# Shaping a nanobody against the protease Prp

The target is Prp, the ribosomal processing cysteine protease from Bacillota, and the binder is a nanobody (VHH). All structures and binding effects described here are inferred by computation, not observed in experiments.

Target sequence: MVKVKVERSHKEIVTIKIFDHAGYADAGQDLVCAGVSSISVGMMNALDLLVPETCIFQLKEAYVEIKTKQSNEKTLLLLEGMLVQLKTLQESYSSYITINDQEV

Starting design: DVQLVESGGGLVQAGGSLRLSCAASGFRLRFYNMYWGRQAPGKGREWVSGIGAGDGDPAYASSVKGRFTISRDNAKNTLYLQMNNLKPEDTALYYCARSFVLAPSLYYWGQGTQVTVSS

In silico complex, binder last:
């Protein structure tokens, strides 16, 4: 199961973590992992190109983390958009994606 | 468009060195696992080396460990393979590839650069 953890401060996203595997199908045929990968990499590219130096990215095996460094209205809008995309994918694959969204 | 363009191949005598480059365009190389593979004539593809996304650790096939060094320059969006003490058995088409961190079996391959090691 892909795990999405969203941390907020004063209602604003400060961290999005995505980790683990969906277990939807065999490696190379897991449409859920492919969908999550497209959303996460696409958004990391968008943040880096459109609002550079506002986020810190940490990537390692089966783990992606996006953390705000200097948040602004455009950065937060992009991060909310990312979460909407992940929730949209989750609607079709609810047994394979969990989203936990908390104020910290 | 996404592209991976390899360069730096050529003809070299055994014991020599070459440095391969893989220029990435259309995407940020830092967000992907990156690899070098090779294919000798009449053989299947062989994994040579890999380096994880971000500042990930390098890894090597046993046949090249200690002779080859993979590196990444995220600012130049370029992957490198330093090949030392080359052997005739290293003769192959060398290509770079990328895969997703969260879906590591989804590869995108470059076109390759030829390395020929003469005895």
């Amino acid at each position: 199961m892909v795990k999405v953890k969203v941390e907020r401060s004063h209602k604003e996203i400060v961290t999005i973590k995505i980790f683990d595997h969906a277990g939807y199908a065999d490696a190379g045929q897991d449409l859920v992992c492919a969908g999550v990968s497209s959303i996460s990499v696409g958004m990391m590219n968008a943040l880096d190109l459109l609002v550079p130096e506002t986020c810190i990215f940490q990537l390692k095996e089966a783990y992606v983390e996006i953390k705000t460094k200097q948040s602004n209205e455009k950065t937060l809008l992009l991060l909310e958009g990312m979460l909407v995309q992940l929730k949209t994918l989750q609607e079709s694959y609810s047994s394979y994606i969990t989203i936990n969204d908390q104020e910290v | 468009d996404v592209q991976l363009v390899e360069s730096g191949g050529g003809l070299v005598q055994a014991g020599g060195s070459l440095r391969l480059s893989c220029a990435a365009s259309g995407f940020r190389l830092r967000f992907y696992n990156m690899y070098w593979g090779r294919q000798a004539p009449g053989k299947g593809r062989e994994w040579v080396s890999g380096i994880g996304a971000g500042d990930g650790d390098p890894a090597y096939a046993s046949s090249v460990k200690g002779r080859f060094t993979i590196s990444r320059d995220n600012a130049k969006n370029t992957l490198y393979l330093q090949m030392n003490n080359l052997k005739p058995e290293d003769t192959a088409l060398y290509y770079c590839a990328r895969s997703f961190v969260l879906a590591p079996s989804l590869y995108y391959w470059g076109q390759g650069t030829q390395v020929t090691v003469s005895s």

Residues are numbered sequentially along each chain, not by an antibody scheme.

The starting design touches the target with all three of its binding loops, or CDRs. In CDR1, R28 and R30 form salt bridges with target D48, Y32 rests on target V41, and F31 spans the target's helical M44, N45 and D48 and its strand residues F57 and L59. In CDR2, A53 also meets target L59.

In CDR3, F100 lies on target S37 and V41, V101 on target L59 and V64, and L102 among target I18, A62, Y63 and V64. Binder A103, S105 and L106 reach the target stretch from A27 to S37.

Each candidate is made from, and compared with, the baseline: the best design so far. Substitutions always refer to the binder.

## 1. S105E

S105E leaves predicted binding about the same. The CDR3 serine rests against target A27 and hydrogen-bonds to the backbone of target G28, whereas glutamate only grazes target D30. Giving up the serine's contacts has no clear cost, which suggests that they contribute little. The starting design remains the baseline.

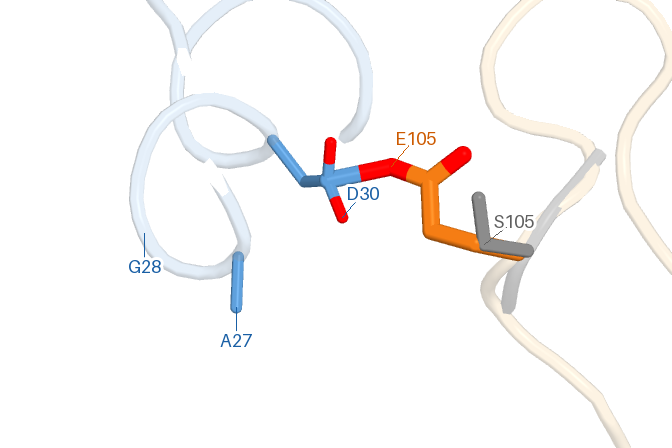
S105E near target A27, G28 and D30, with the old side chain in gray, the new one in orange and target residues in blue. In every panel, a dashed line is a polar contact in that particular model; the description keeps to bonds found in a majority of the models.

## 2. F31L

F31L is predicted to weaken binding. Phenylalanine bridges the target's helix and strand, from M44 across to F57 and L59, but with leucine the binder has no reliable placement. Leucine is also hydrophobic, so the size and flat face of the ring probably matter. F31 stays.

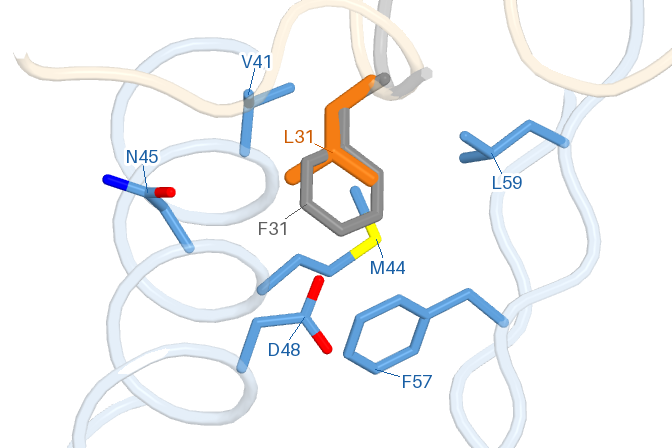
F31L beside target M44, N45, D48, F57 and L59.

## 3. F31R

With F31R, predicted binding is weaker. Arginine could in principle pair with target D48, yet no dependable binding arrangement emerges. A flexible, charged side chain is plausibly a poor replacement for a ring lying on the target's nonpolar M44, F57 and L59. The baseline is unchanged.

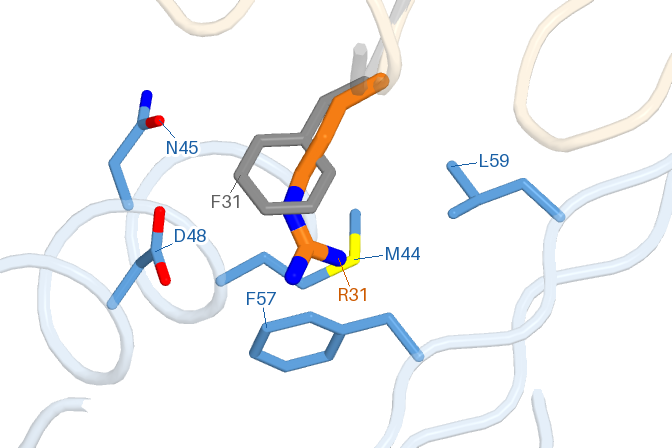
F31R laid onto the baseline's pose, with target M44, N45, D48, F57 and L59.

## 4. R30K

R30K is predicted to strengthen binding. Lysine preserves this CDR1 position's salt bridge to target D48, and the differences appear elsewhere. Binder R28 gains a hydrogen bond to target N45 and contact with target L49, while binder F31 and V101 lose touch with target L59. The slimmer lysine may give R28 room to settle against the helix. R30K is carried forward.

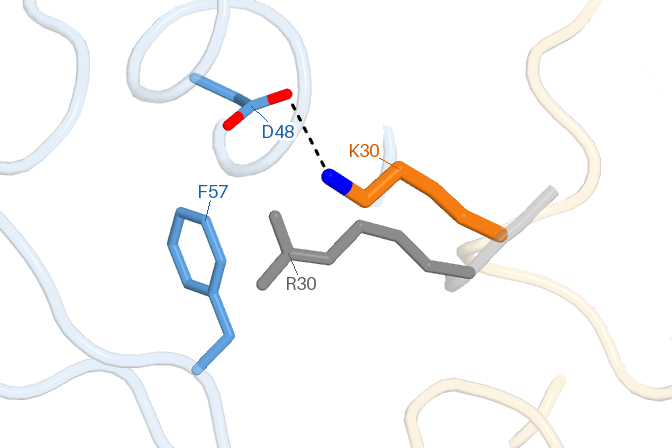
R30K with target D48 and F57.

## 5. G54L and A103Y

Together, G54L and A103Y are predicted to boost binding greatly. In CDR2, glycine hardly reaches target L59, while leucine covers both F57 and L59. In CDR3, alanine touches target C33, while tyrosine extends over D30, C33 and A34 and hydrogen-bonds to D30.

Binder F31 and V101 also regain target L59, and V101 adds a backbone-to-backbone hydrogen bond with target A62, although binder L106 leaves target A34. Both larger side chains seem to cover unused surface, but their contributions cannot be separated. Both enter the baseline.

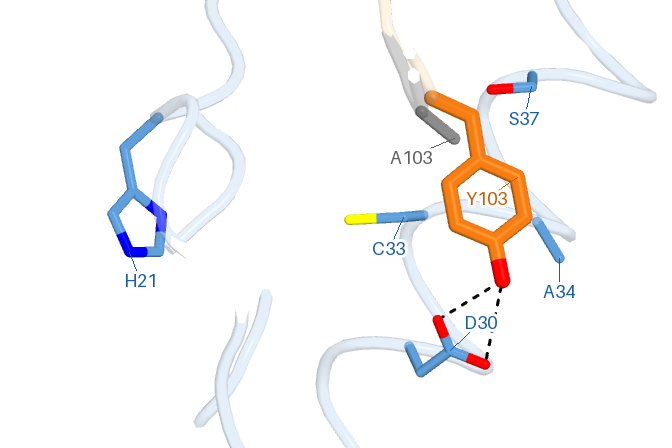
A103Y with target H21, D30, C33, A34 and S37.

## 6. F100S and Y103V

The pairing of F100S and Y103V is expected to hurt badly. In this baseline, F100 lies across target S37, S40, V41, M44 and V64; serine offers just a hydrogen bond to S37. Valine at 103 retains target C33 but gives up D30 and A34. New contacts from binder L102 to target V36 and S37 apparently cannot make up for the missing rings. Neither substitution is kept.

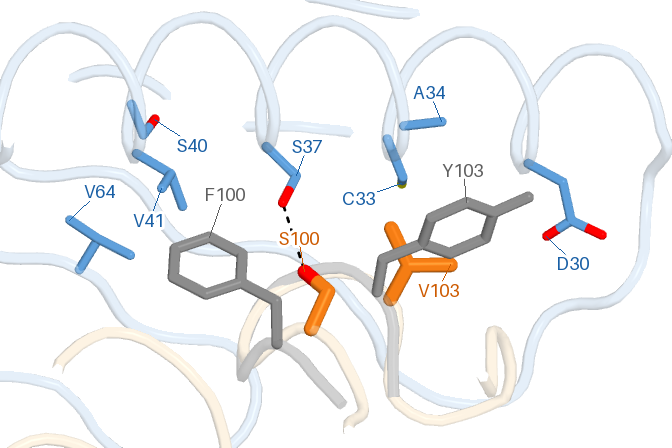
F100S and Y103V with target D30, C33, A34, S37, S40, V41 and V64.

## 7. A53L and L102I

The candidate carrying A53L and L102I is predicted to bind far more weakly. In the baseline, A53 touches target L59, and L102 sits among target I18, A62, Y63 and V64. The candidate cannot be placed with confidence, so its contacts offer no explanation. Extra bulk at 53 or branching nearer the backbone at 102 could be responsible. Both are dropped.

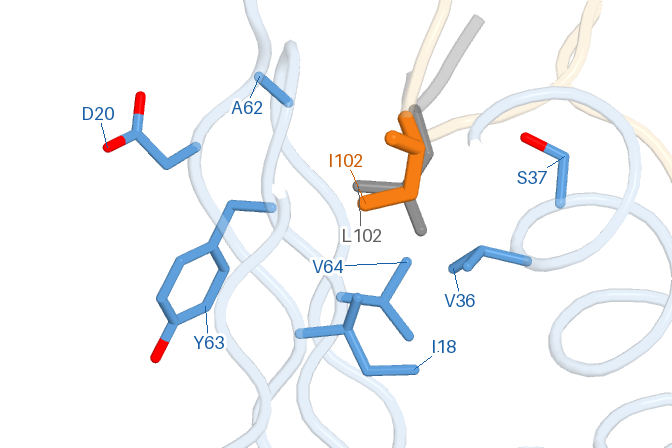
L102I among target I18, V36, A62, Y63 and V64.

## 8. F31S

F31S is predicted to diminish binding sharply. No trustworthy arrangement of the complex is found. Serine is short and polar, and presumably cannot span the surface from target M44 to F57 and L59 as phenylalanine does. The baseline keeps F31.

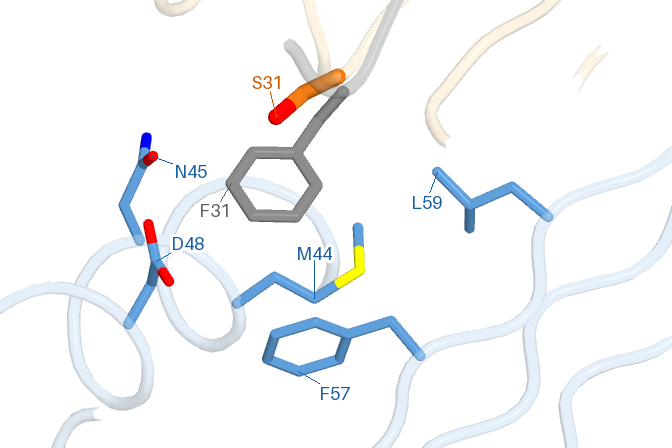
F31S laid onto the baseline's pose, with target M44, N45, D48, F57 and L59.

## 9. L102F

Predicted binding is weaker with L102F. The ring keeps target I18, A62 and Y63, loses V64, and reaches target V2, F19 and V36. Next door, binder Y103 loses both its hydrogen bond and its packing with target D30. Accommodating the larger residue may shift the loop, so touching more of the target need not mean a better fit. L102 stays.

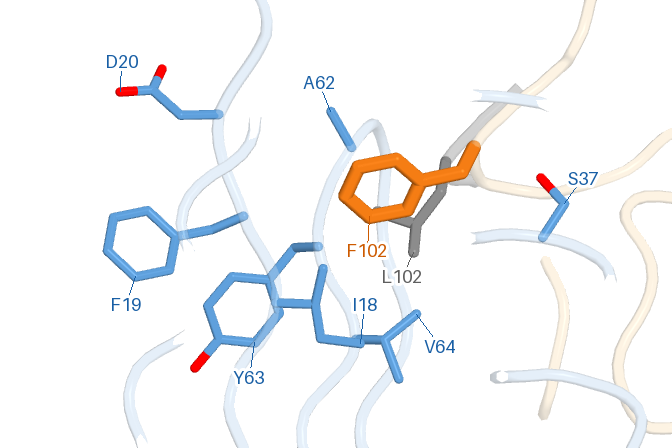
L102F among target I18, F19, A62, Y63 and V64.

## 10. F31Y and Y32L

F31Y with Y32L is predicted to weaken binding greatly. Tyrosine at 31 still lies on target M44, N45 and F57 and hydrogen-bonds to D48, but it loses L59. Leucine at 32 only brushes target V41, where tyrosine rested. Binder R28 also loses its hold on target N45 and L49. The fit of CDR1 as a whole seems disturbed, though neither substitution can be blamed alone. Both are discarded.

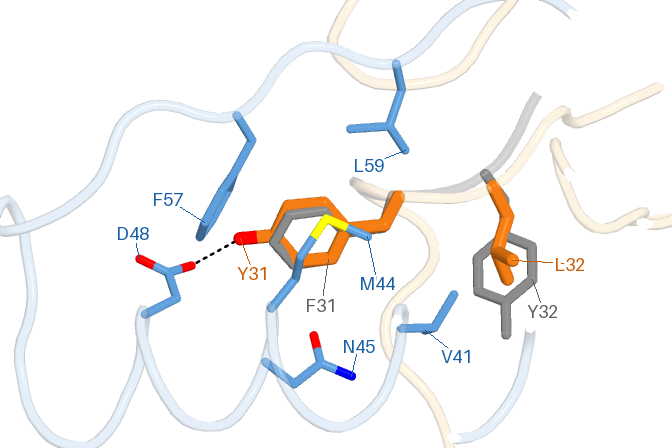
F31Y and Y32L with target V41, M44, N45, D48, F57 and L59.

## 11. Y107L

Y107L is expected to help. Neither tyrosine nor leucine at this CDR3 position touches the target consistently, and the only contact change is the loss of the backbone hydrogen bond between binder V101 and target A62. The contacts do not explain the gain, although an indirect effect on loop shape is possible. Y107L joins the baseline.

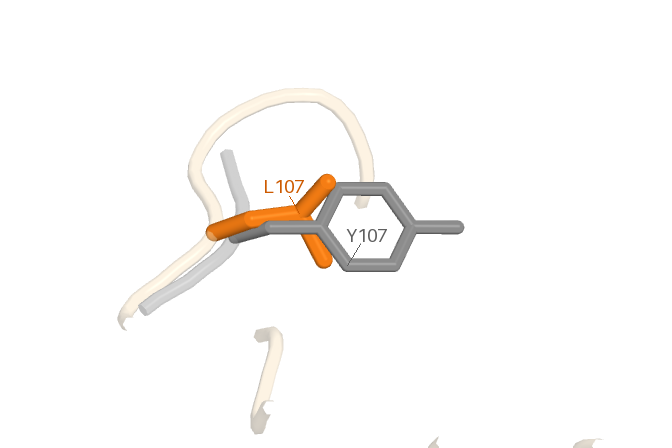
Y107L, with no target residue close enough to be drawn.

## 12. F31A

With F31A, the nanobody is predicted to bind much more weakly. Alanine removes the ring that covers target M44, N45, D48, F57 and L59, and the binder's position becomes uncertain. Taken with the leucine, arginine and serine candidates, this suggests that F31 anchors the interface. It is retained.

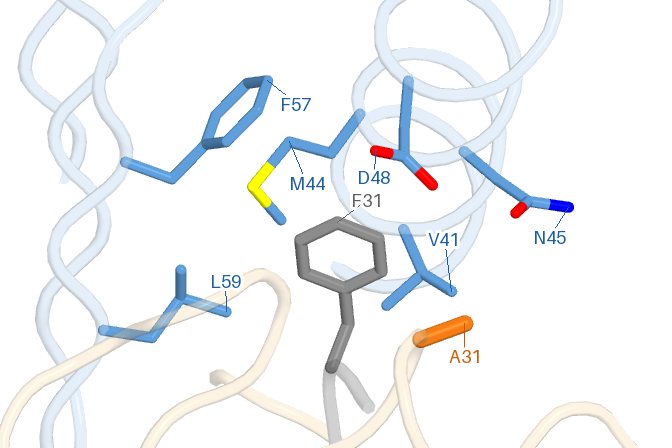
F31A beside target M44, N45, D48, F57 and L59.

## 13. F100N

F100N is expected to hurt considerably. Phenylalanine rests on target S37 and V41, whereas asparagine only hydrogen-bonds to S37. Binder V101 recovers its backbone bond to target A62 but loses target V64. Here position 100 changes alone, and the likely lesson is that a polar contact cannot replace a broad nonpolar face on this helix. F100 stays.

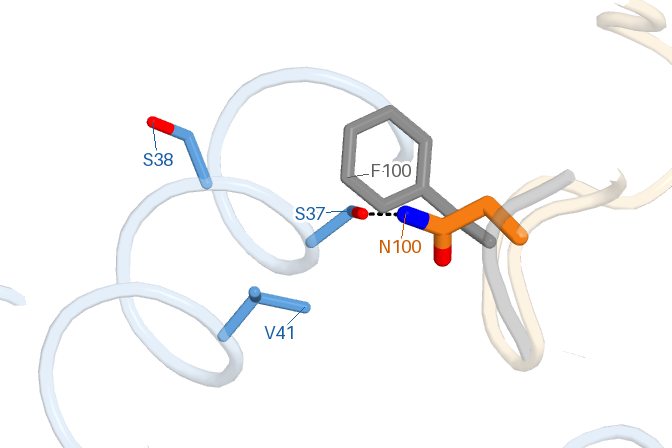
F100N with target S37, S38 and V41.

## 14. R28H

Predicted binding is far weaker after R28H. Arginine forms a salt bridge with target D48, hydrogen-bonds to N45 and lies against L49. Histidine merely rests on target N45, and binder F31 loses contact with target D48. Shorter and mostly uncharged, histidine probably lacks both the reach and the charge for this site. The substitution is not kept.

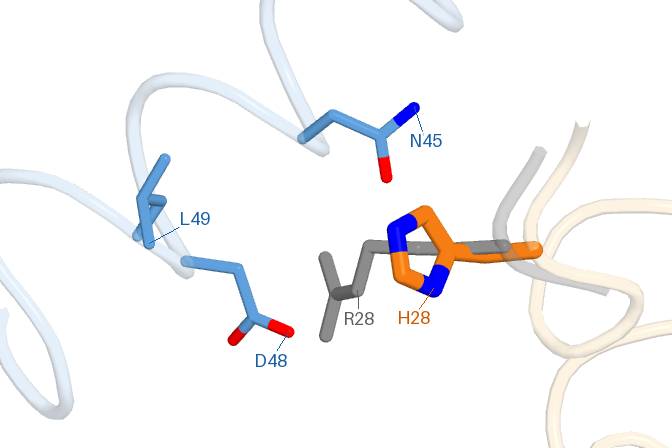
R28H with target N45, D48 and L49.

## 15. R28Y

R28Y is predicted to diminish binding markedly. Tyrosine is long enough to lie against target N45 and L49, but it makes neither the salt bridge to D48 nor the hydrogen bond to N45. Covering the surface therefore appears insufficient without arginine's polar interactions. R28 remains.

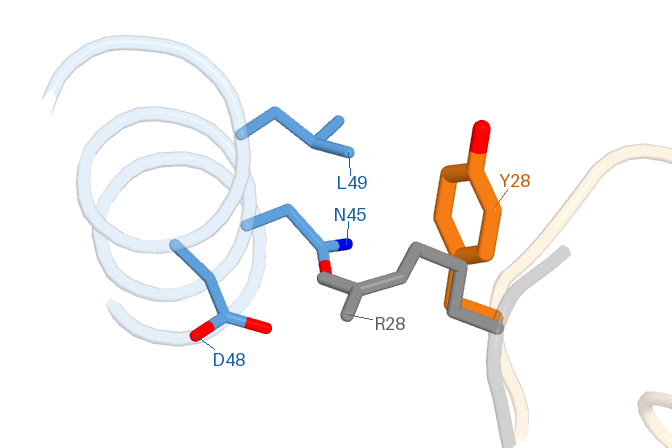
R28Y with target N45, D48 and L49.

## 16. K30N and F100L

Combining K30N and F100L is predicted to weaken binding severely. The first removes a charge that pairs with target D48, and the second removes the ring on target S37 and V41. The resulting complex is too uncertain to read, and the cost cannot be divided between the substitutions. The baseline stands.

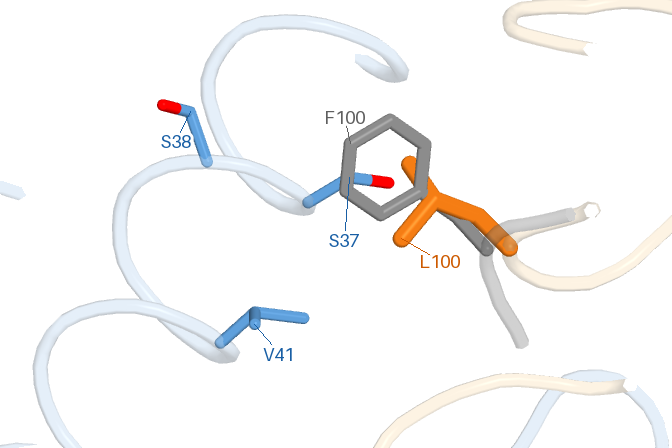
F100L laid onto the baseline's pose, with target S37, S38 and V41.

## 17. K30R

K30R, a return to the starting residue, is expected to hurt. Either side chain forms the salt bridge with target D48, and the only contact change is that binder L54 gains target Q58. This does not explain the loss, but lysine is now favored over arginine in two different backgrounds. K30 stays.

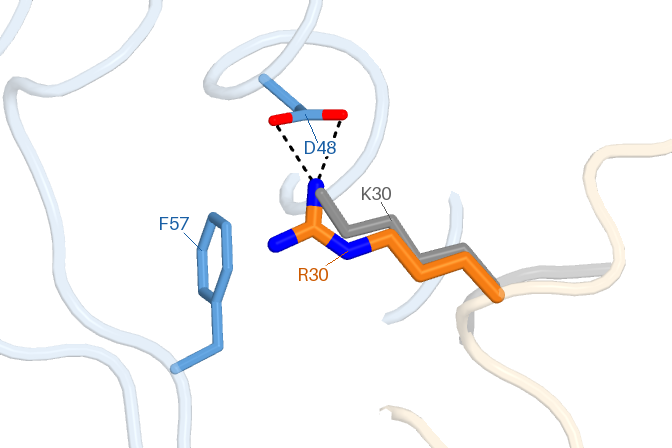
K30R with target D48 and F57.

## 18. R28N

The R28N candidate is predicted to bind far more weakly. Asparagine only skims target N45 and D48 and no longer reaches L49, while binder F31 loses target L59. Polarity alone seems inadequate here without arginine's length and positive charge. The baseline is unchanged.

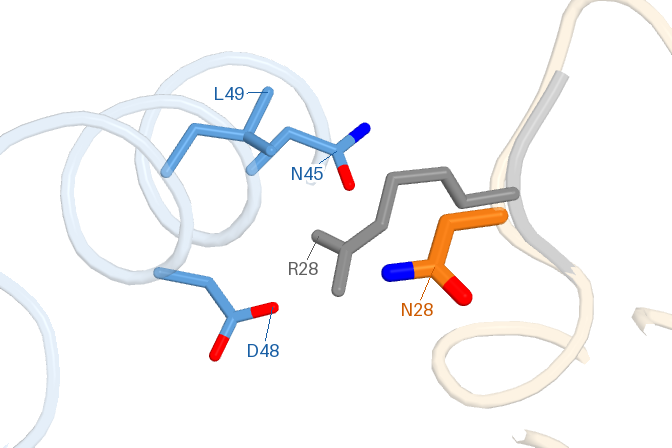
R28N with target N45, D48 and L49.

## 19. R28N and Y103S

With R28N and Y103S together, predicted binding is much weaker. Asparagine scarcely meets target N45. Serine trades tyrosine's coverage of target D30, C33 and A34, and its bond to D30, for hydrogen bonds to target S37 and the C33 backbone. Binder F31 loses target L59, and binder V101 loses target V64. Because R28N is very costly alone, the effect of Y103S remains unclear. Neither is adopted.

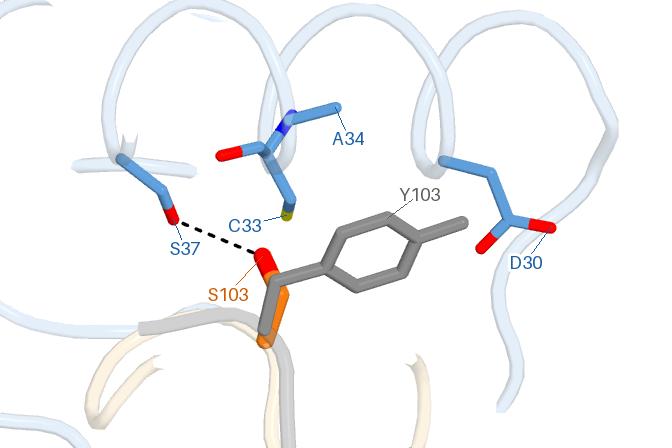
Y103S with target D30, C33, A34 and S37.

## What Prp wants from a binder

The best design is candidate 11, which carries R30K, G54L, A103Y and Y107L. It is predicted to bind far more tightly than the starting design, and its interface is modelled with confidence.

Final design: DVQLVESGGGLVQAGGSLRLSCAASGFRLKFYNMYWGRQAPGKGREWVSGIGALDGDPAYASSVKGRFTISRDNAKNTLYLQMNNLKPEDTALYYCARSFVLYPSLLYWGQGTQVTVSS

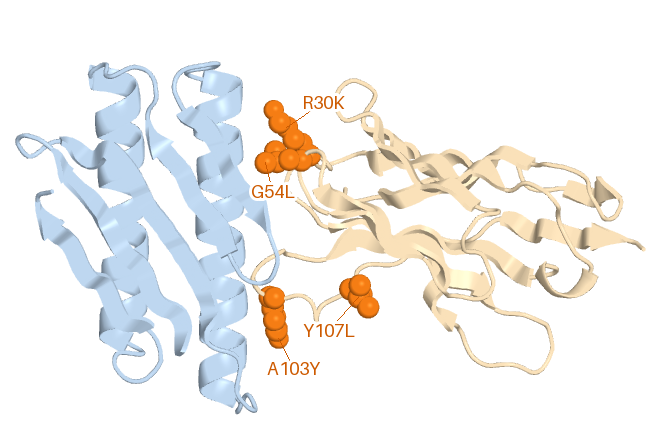
The final complex, with the target in pale blue, the binder in pale orange and the side chains that differ from the start as orange spheres.

The predictions favor positive charge beside target D48: arginine at binder position 28, where it also engages target N45 and L49, and lysine at 30. They favor phenylalanine at 31, bridging the target's helix and strand, and at 100, over target S37 and V41. Leucine suits binder position 102 better than phenylalanine does.

Around this core, leucine at 54 on target F57 and L59 and tyrosine at 103 by target D30 are favored as a pair. Leucine at 107 is expected to help without steady contact, and position 105 tolerates glutamate.

The predictions argue against removing the charge at 28, replacing the ring at 31 with a smaller or charged side chain, and trading the ring at 100 for a small polar group, even one that gains a hydrogen bond.